# Side-chain substitutions in a nanobody against a winged helix domain

A glutamate projects from a helix of our target, a charged residue among largely nonpolar neighbours. The target is a winged helix-turn-helix domain-containing protein from Acidiplasma, and the binder is a 126-residue nanobody. None of these binders has been made or tested: the structures and the binding outcomes are all computed.

Target sequence: MALIKSKEGKKIFIIREMLEAIKLSDGMNITKIIYKCNLNYQYAIKLLEDLAGRGVIQLIDYKGGIKYKITATGIKYLNDLKSI

Starting nanobody: QVQLVESGGGLVQAGGSLRLSCAVSGRTYIPFAMGWFRQAPGKEREFVAGIRILSRKTYVADSAKGRFTISRDNAKNSVYLQMDSLKPEDTALYYCAAAQYLPGGGFYSPEAYDYWGQGTQVTVSS

This is the structural model for those sequences.
């Protein structure tokens, strides 16, 4: 089993796993994302902010917190990541 | 249905301070970014300050740098513009704006923002 050695390859793998988890749960809060993807908070926020700005995910006000939900554009993007 | 309501404008002497507030209501979505723009008579609407909601990273126009500070209150879901050392040239109608998405370079452009308030007048007398 080969390890991903490049910084871009590691980032792409993390983003794919993050989006897959969000998709399977039909949205997810930051605490669950960090736990499932084994991320630190600041790095997770940086990735989520970039994805939100690009329209891959959207932020939903849910019970006083933020729920991160994948968009239709995001599903297409996730499928493209899986074909690499 | 998203509504942005500005408050805190008024008349102030040069060198004085004002704090503008922008309340967001009637929404399911949390915007990616929020900003303050201003428009003086006969001029185009110009960027003053902006904030990315998740990271709280802020941007301030060169004309306001060091004098104006944008911030967000998570508990009240409000965005503030603290304006210090006010000058007569700061006189304008100040608008709050929100963006769902903000692709690169759009932060400073009014066209990138999806929702706008009605504005609050700031008048700085000499």
């Amino acid at each position: 089993m080969a390890l991903i050695k490049s910084k871009e390859g590691k980032k792409i793998f993390i983003i794919r796993e993050m989006l897959e988890a969000i998709k399977l749960s039909d949205g997810m809060n930051i605490t669950k994302i960090i736990y499932k993807c084994n991320l630190n908070y600041q790095y997770a926020i940086k990735l989520l902010e970039d994805l939100a700005g690009r329209g891959v995910i959207q932020l939903i006000d849910y019970k006083g917190g933020i729920k991160y939900k994948i968009t239709a554009t995001g599903i297409k993007y996730l499928n493209d990541l899986k074909s690499i | 249905q998203v509504q942005l309501v500005e408050s805190g404008g008024g008349l102030v002497q040069a060198g004085g301070s004002l704090r503008l507030s922008c309340a967001v209501s009637g929404r399911t979505y949390i915007p990616f970014a929020m900003g303050w723009f201003r428009q003086a008579p006969g001029k185009e609407r110009e960027f003053v300050a902006g904030i990315r909601i998740l990271s709280r990273k802020t941007y301030v126009a060169d004309s306001a740098k060091g004098r104006f500070t944008i911030s967000r209150d998570n508990a009240k879901n409000s965005v503030y513009l603290q304006m210090d050392s006010l000058k007569p040239e700061d006189t304008a109608l100040y608008y709050c704006a929100a963006a769902q998405y903000l692709p690169g370079g759009g932060f400073y452009s009014p066209e990138a923002y999806d929702y706008w308030g009605q504005g609050t007048q700031v008048t700085v007398s000499s």

Numbering runs sequentially along each chain, without an antibody numbering scheme. The glutamate is the target's Glu49, which shares a helix with Ala52 and Gly53. A loop at Gly55 leads on to a strand carrying Leu59, Ile60 and Asp61. The nanobody meets the strand with CDR1, which also reaches the helix, while CDR2 surrounds Glu49 and CDR3 touches the helix's end. Every substitution is in the nanobody and is made on the current lead, the best design so far.

## Trial 1: p.Tyr101Arg

Assuming the p.Tyr101Arg variant were built, would it beat the starting design at binding the target?

Result: Most likely yes, by prediction. It becomes the current lead.

In CDR3, tyrosine rests against the target's Gly55, and so does arginine. An aromatic ring is apparently unnecessary here, but the unchanged contact does not explain the gain.

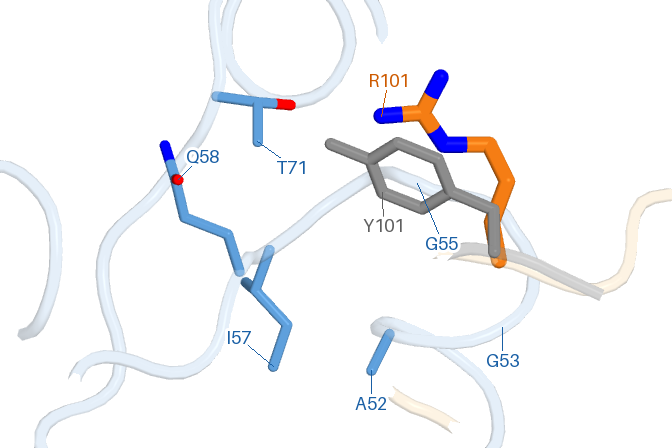
The p.Tyr101Arg substitution, with the old side chain in gray, the new one in orange, and target residues including Gly53, Gly55 and Gln58 in blue. Here and below, any dashes link polar atoms that lie close in one sampled model; the text counts only contacts that most of the models share.

## Trial 2: p.Phe32Arg

Is the p.Phe32Arg variant a weaker or stronger partner for the target?

Result: Much weaker, the prediction suggests. The current lead stays.

Phe32 of CDR1 lies across the target's Glu49, Ala52 and Gly53. With arginine, no reliable bound arrangement emerges. Alanine and glycine leave a shallow patch on a helix, which probably suits a flat ring better than a flexible, charged chain, even with a glutamate nearby.

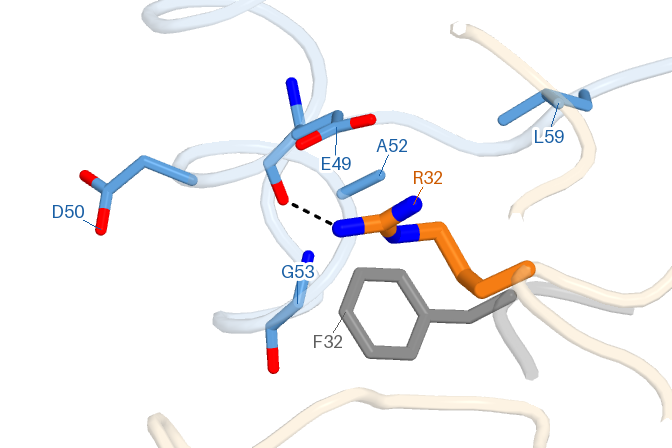
The p.Phe32Arg substitution with target residues Glu49, Asp50, Ala52, Gly53 and Leu59.

## Trial 3: p.Ile30Trp and p.Arg101Asn

Can we check whether p.Ile30Trp with p.Arg101Asn gives the target a stronger partner than the current lead?

Result: No, a weaker one is predicted. Neither is kept.

In CDR1, Trp30 retains isoleucine's backbone hydrogen bond to target Leu59 and adds a hydrogen bond to Asp61, but loses the packing against Ile60. Asn101 touches target Gly53 as well as Gly55, and the binder's Arg27 gains a salt bridge to Asp61. New contacts evidently need not add up to a better design, though we cannot say which substitution is responsible.

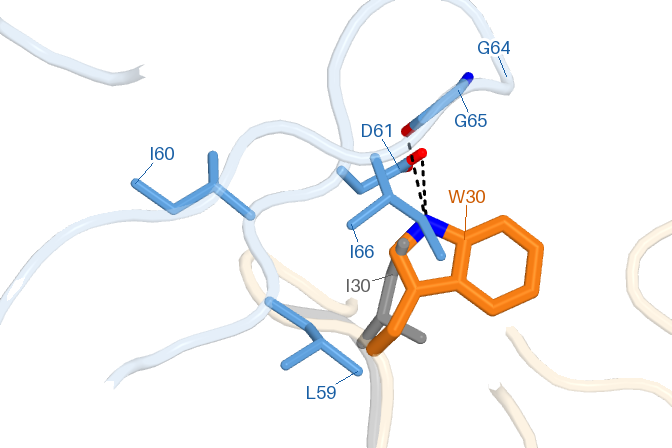
The p.Ile30Trp substitution with target residues Leu59, Ile60, Asp61 and Ile66.

## Trial 4: p.Arg52Gln and p.Ser55Arg

In a word or two, what is the predicted effect of p.Arg52Gln with p.Ser55Arg on binding?

Result: Strongly negative. Both are dropped.

These CDR2 positions both hold the target's Glu49, Arg52 by a salt bridge and Ser55 by hydrogen bonds. The variant has no dependable placement on the target. Moving the positive charge along the loop does not seem to replace that arrangement, although the two changes cannot be judged separately.

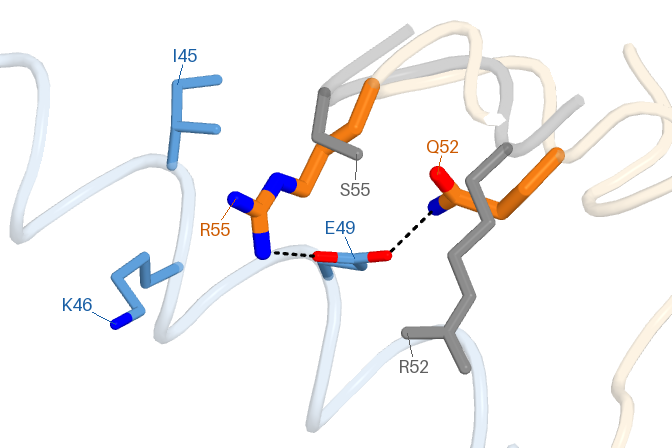
The p.Arg52Gln and p.Ser55Arg substitutions with target residues Ile45, Lys46 and Glu49.

## Trial 5: p.Phe32Met and p.Ser55Met

Up, down or flat: where does predicted binding go after p.Phe32Met and p.Ser55Met?

Result: Far down. The current lead is unchanged.

Methionine offers neither the ring that covers the target helix nor the hydroxyl that bonds to its Glu49. How this variant would sit is left uncertain, and either loss could be the cause.

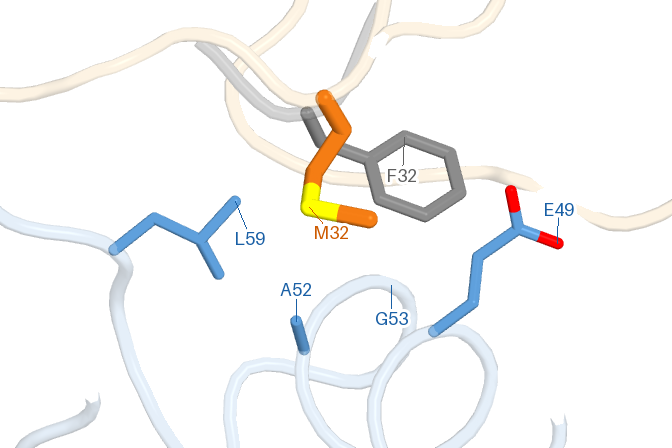
The p.Phe32Met substitution with target residues Glu49, Ala52, Gly53 and Leu59.

## Trial 6: p.Leu102Pro and p.Gly105Glu

Supposing we built p.Leu102Pro with p.Gly105Glu, would it outdo the current lead?

Result: Probably not; it is predicted to fall far short. Neither goes forward.

Leu102 of CDR3 makes a backbone hydrogen bond with target Gly53, whereas the binder's Gly105 has no lasting contact. The variant yields no trustworthy complex. Proline lacks a backbone NH and could disrupt that bond, but replacing a flexible glycine could also distort the loop.

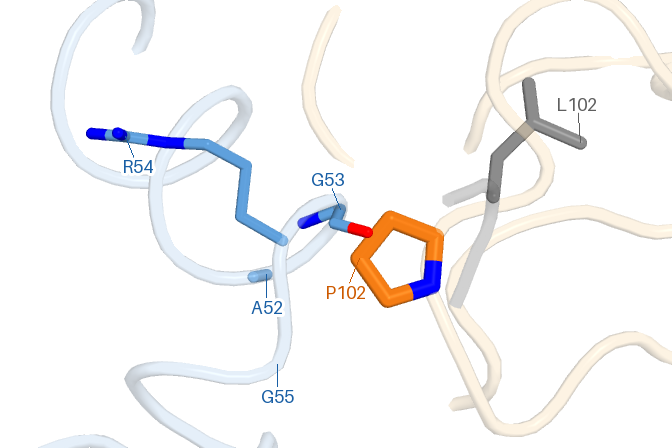
The p.Leu102Pro substitution, laid onto the earlier design's pose, with target residues Ala52, Gly53, Arg54 and Gly55.

## Trial 7: p.Thr28Asn

Does p.Thr28Asn make a weaker or stronger partner?

Result: Weaker, as modelled. Threonine stays.

Thr28 of CDR1 bonds backbone to backbone with target Asp61. Asn28 loses that bond and only grazes Leu59, Ile60 and Asp61. How can a side chain affect a backbone bond? Threonine branches at its beta carbon, which favors an extended chain, so it may help hold the loop alongside the target strand.

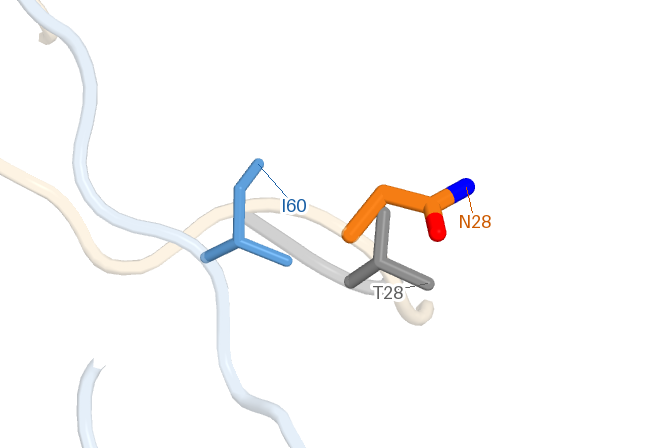
The p.Thr28Asn substitution with target residue Ile60.

## Trial 8: p.Leu54Ile

Could you work out whether p.Leu54Ile gives the target a stronger partner than the current lead?

Result: Yes, a much stronger one is predicted. It becomes the current lead.

In CDR2, leucine nestles against the target's Leu48, Glu49, Leu59 and Tyr68, between helix and strands. Isoleucine keeps these contacts and also reaches Ile45. Elsewhere, the binder's Ile53 now meets target Leu59, and its Thr28 takes over from Tyr29 against Ile60. The two side chains are isomers, so the gain probably comes from shape, with isoleucine's branching better suited to this largely hydrophobic surface.

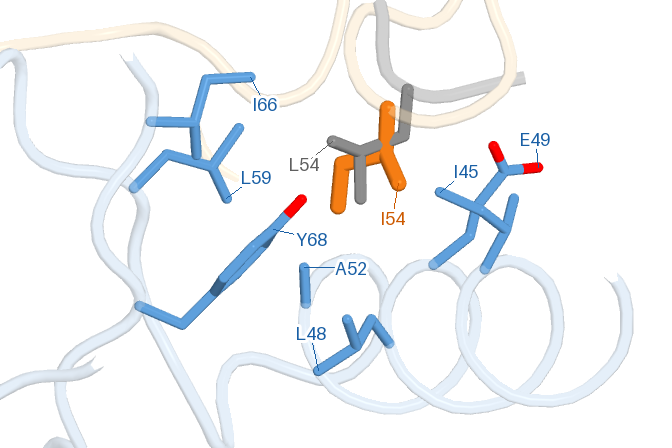
The p.Leu54Ile substitution with target residues Ile45, Leu48, Glu49, Leu59 and Tyr68.

## Trial 9: p.Phe32Leu

How is p.Phe32Leu expected to affect binding?

Result: Negatively. Phenylalanine stays.

Leu32 keeps target Ala52 and picks up Leu59, but leaves Glu49 and Gly53. The binder's Arg52 also stops packing against Glu49, and its Ile53 loses Leu59. Hydrophobicity alone seems insufficient: the ring may both span the helix and help seat CDR2.

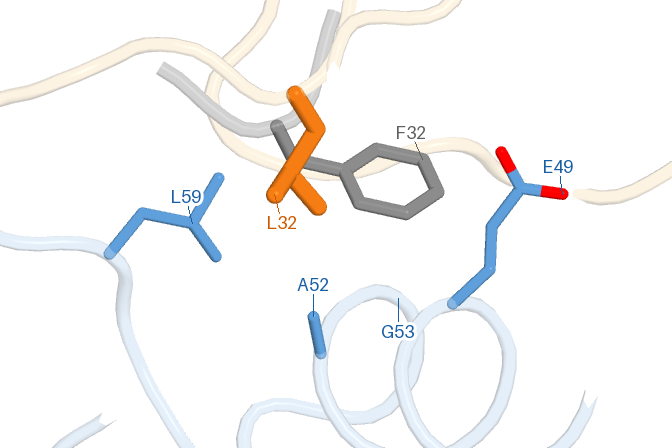
The p.Phe32Leu substitution with target residues Glu49, Ala52, Gly53 and Leu59.

## Trial 10: p.Phe32Tyr and p.Ile54Ser

After p.Phe32Tyr and p.Ile54Ser, is computed binding up, down or flat?

Result: Sharply down. Both are discarded.

Tyr32 covers the same helix residues as phenylalanine. Ser54 trades all of isoleucine's packing for a hydrogen bond to target Glu49, and the binder's Thr28 loses Ile60. The lost hydrophobic contact is the more visible suspect, but tyrosine is not tried alone and cannot be cleared.

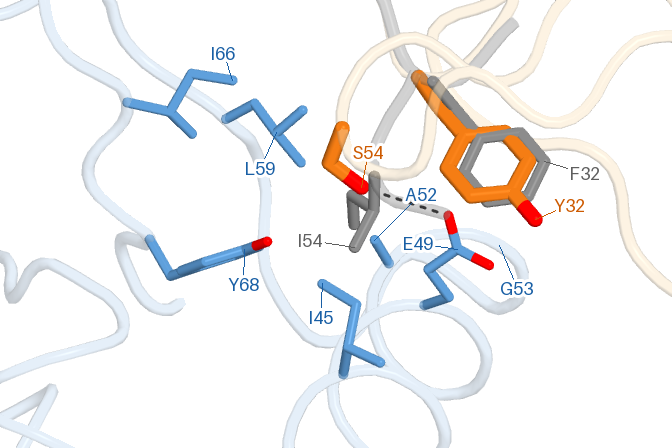
The p.Phe32Tyr and p.Ile54Ser substitutions with target residues Ile45, Glu49, Ala52, Gly53, Leu59 and Tyr68.

## Trial 11: p.Thr28Ile and p.Ile54Thr

If the variant with p.Thr28Ile and p.Ile54Thr were made, would it bind better than the current lead?

Result: Probably not; it is expected to trail by a wide margin. Neither is retained.

Ile28, beta-branched like threonine, keeps the backbone bond to target Asp61 but loses Ile60, while the binder's Tyr29 gains Gln58. Thr54 preserves most of isoleucine's contacts and hydrogen-bonds to target Tyr68, yet no longer reaches Leu59. A smaller, polar residue may fill this spot poorly, though either substitution could contribute.

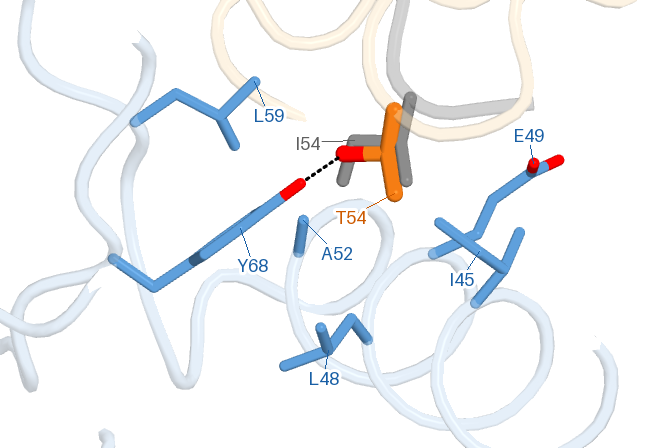
The p.Ile54Thr substitution with target residues Ile45, Leu48, Glu49, Leu59 and Tyr68.

## Trial 12: p.Leu102Lys and p.Gly104Ser

Is the variant with p.Leu102Lys and p.Gly104Ser a weaker or stronger partner?

Result: Stronger, it appears from the prediction. Both enter the current lead.

Lys102 preserves the backbone bond with target Gly53 and now packs against that residue too. The binder's position 104 makes no steady contact as either glycine or serine. The added packing may help, or serine may stiffen CDR3, so the credit belongs to the pair.

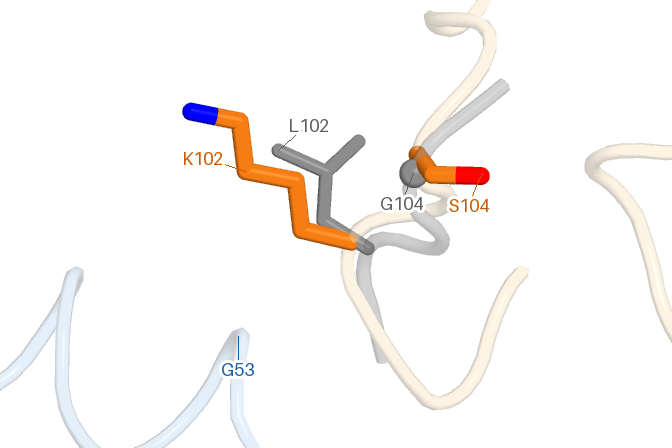
The p.Leu102Lys and p.Gly104Ser substitutions with target residue Gly53.

## Trial 13: p.Phe32Leu

Can we check whether p.Phe32Leu, now with Lys102 and Ser104 in place, gives a stronger partner?

Result: No, a weaker one in the model. It is not kept.

Leucine again gives up target Glu49 and Gly53, touching Ala52 and Leu59. The binder's Arg52 and Ile53 lose the same packing as before, and its Ser55 also loses its backbone hydrogen bond to Glu49. This strengthens the inference that the ring supports CDR2.

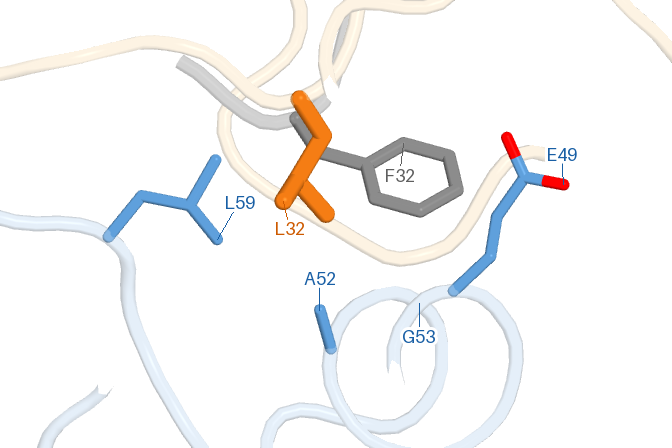
The p.Phe32Leu substitution with target residues Glu49, Ala52, Gly53 and Leu59.

## Trial 14: p.Ile54Leu

What, is the computed effect of p.Ile54Leu on binding?

Result: Negative. Isoleucine stays.

Restoring leucine removes the contact with target Ile45, and the binder's Ile53 parts from Leu59. Both contacts arrived with isoleucine and leave with it, which supports the argument from shape.

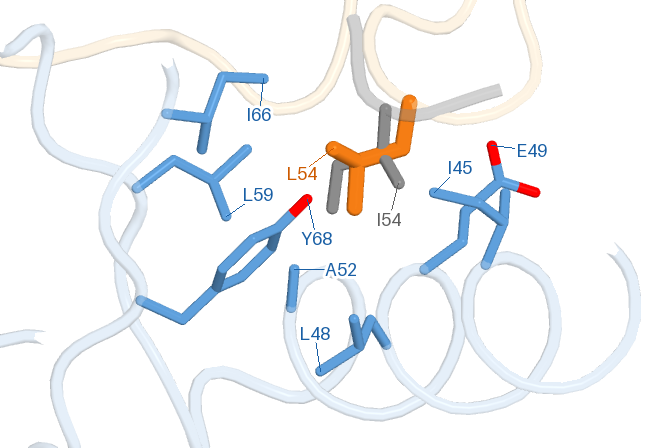
The p.Ile54Leu substitution with target residues Ile45, Leu48, Glu49, Leu59 and Tyr68.

## Trial 15: p.Phe32Leu and p.Ile54Trp

Up, down or flat: what is predicted for binding with p.Phe32Leu and p.Ile54Trp?

Result: Steeply down. Both are set aside.

Phe32 and Ile54 both press on the target helix, and with both replaced no convincing binding position is found. Leu32 alone does less harm, so tryptophan probably adds to the damage, perhaps by being too bulky for the space between helix and strands.

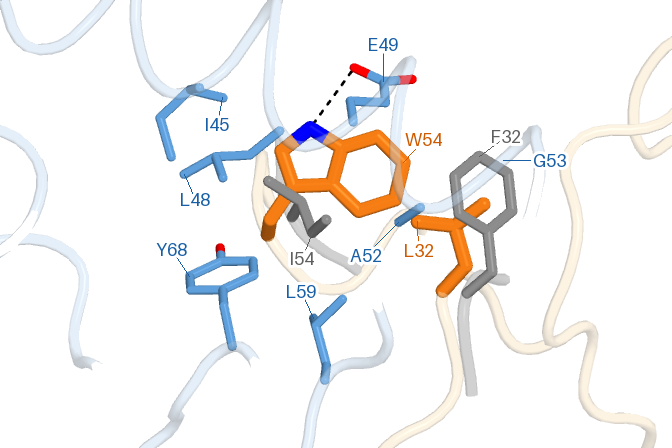
The p.Phe32Leu and p.Ile54Trp substitutions with target residues Ile45, Leu48, Glu49, Ala52, Gly53, Leu59 and Tyr68.

## Trial 16: p.Phe32Asn

Assuming p.Phe32Asn were built, would it beat the current lead?

Result: Probably not; it is predicted to fall short. The current lead stands.

Asn32 touches target Ala52 and hydrogen-bonds to its backbone, but abandons Glu49 and Gly53. The binder's Arg101 gains a hydrogen bond to the backbone of target Arg54, while its Ser55 loses its backbone bond to Glu49. The new polar contacts apparently cannot make up for the ring.

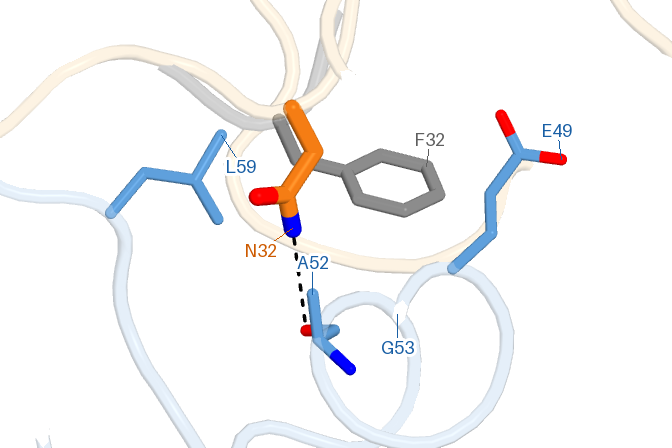
The p.Phe32Asn substitution with target residues Glu49, Ala52, Gly53 and Leu59.

## The final design

The best design overall comes from trial 12 and carries p.Leu54Ile, p.Tyr101Arg, p.Leu102Lys and p.Gly104Ser. It is predicted to bind far better than the start, and its interface is modelled with confidence.

Final nanobody: QVQLVESGGGLVQAGGSLRLSCAVSGRTYIPFAMGWFRQAPGKEREFVAGIRIISRKTYVADSAKGRFTISRDNAKNSVYLQMDSLKPEDTALYYCAAAQRKPSGGFYSPEAYDYWGQGTQVTVSS

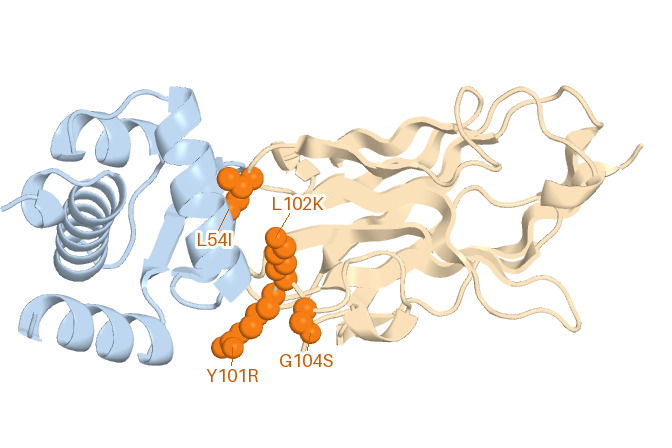
The whole final complex, with the target in pale blue, the binder in pale orange, and side chains that differ from the start as orange spheres.

## What does this target want from a binder?

The predictions favor isoleucine at binder position 54, against the target's Ile45, Leu48, Leu59 and Tyr68, and phenylalanine at 32, across Glu49, Ala52 and Gly53. They favor keeping the binder's Arg52 and Ser55 as charged and hydrogen-bonding partners for Glu49, although neither is varied alone.

Along the target strand, they favor the beta-branched Thr28 and Ile30 of CDR1, whose backbones bond to Asp61 and Leu59. In CDR3, they favor Arg101 against target Gly55, and Lys102, accompanied by Ser104, with its backbone bond to Gly53 intact.

The predictions argue against giving up the ring at binder position 32 and against asparagine at 28. On evidence from paired substitutions, they also discourage small polar or very bulky residues at 54 and proline at 102. Throughout, an extra hydrogen bond appears to be poor compensation for lost packing.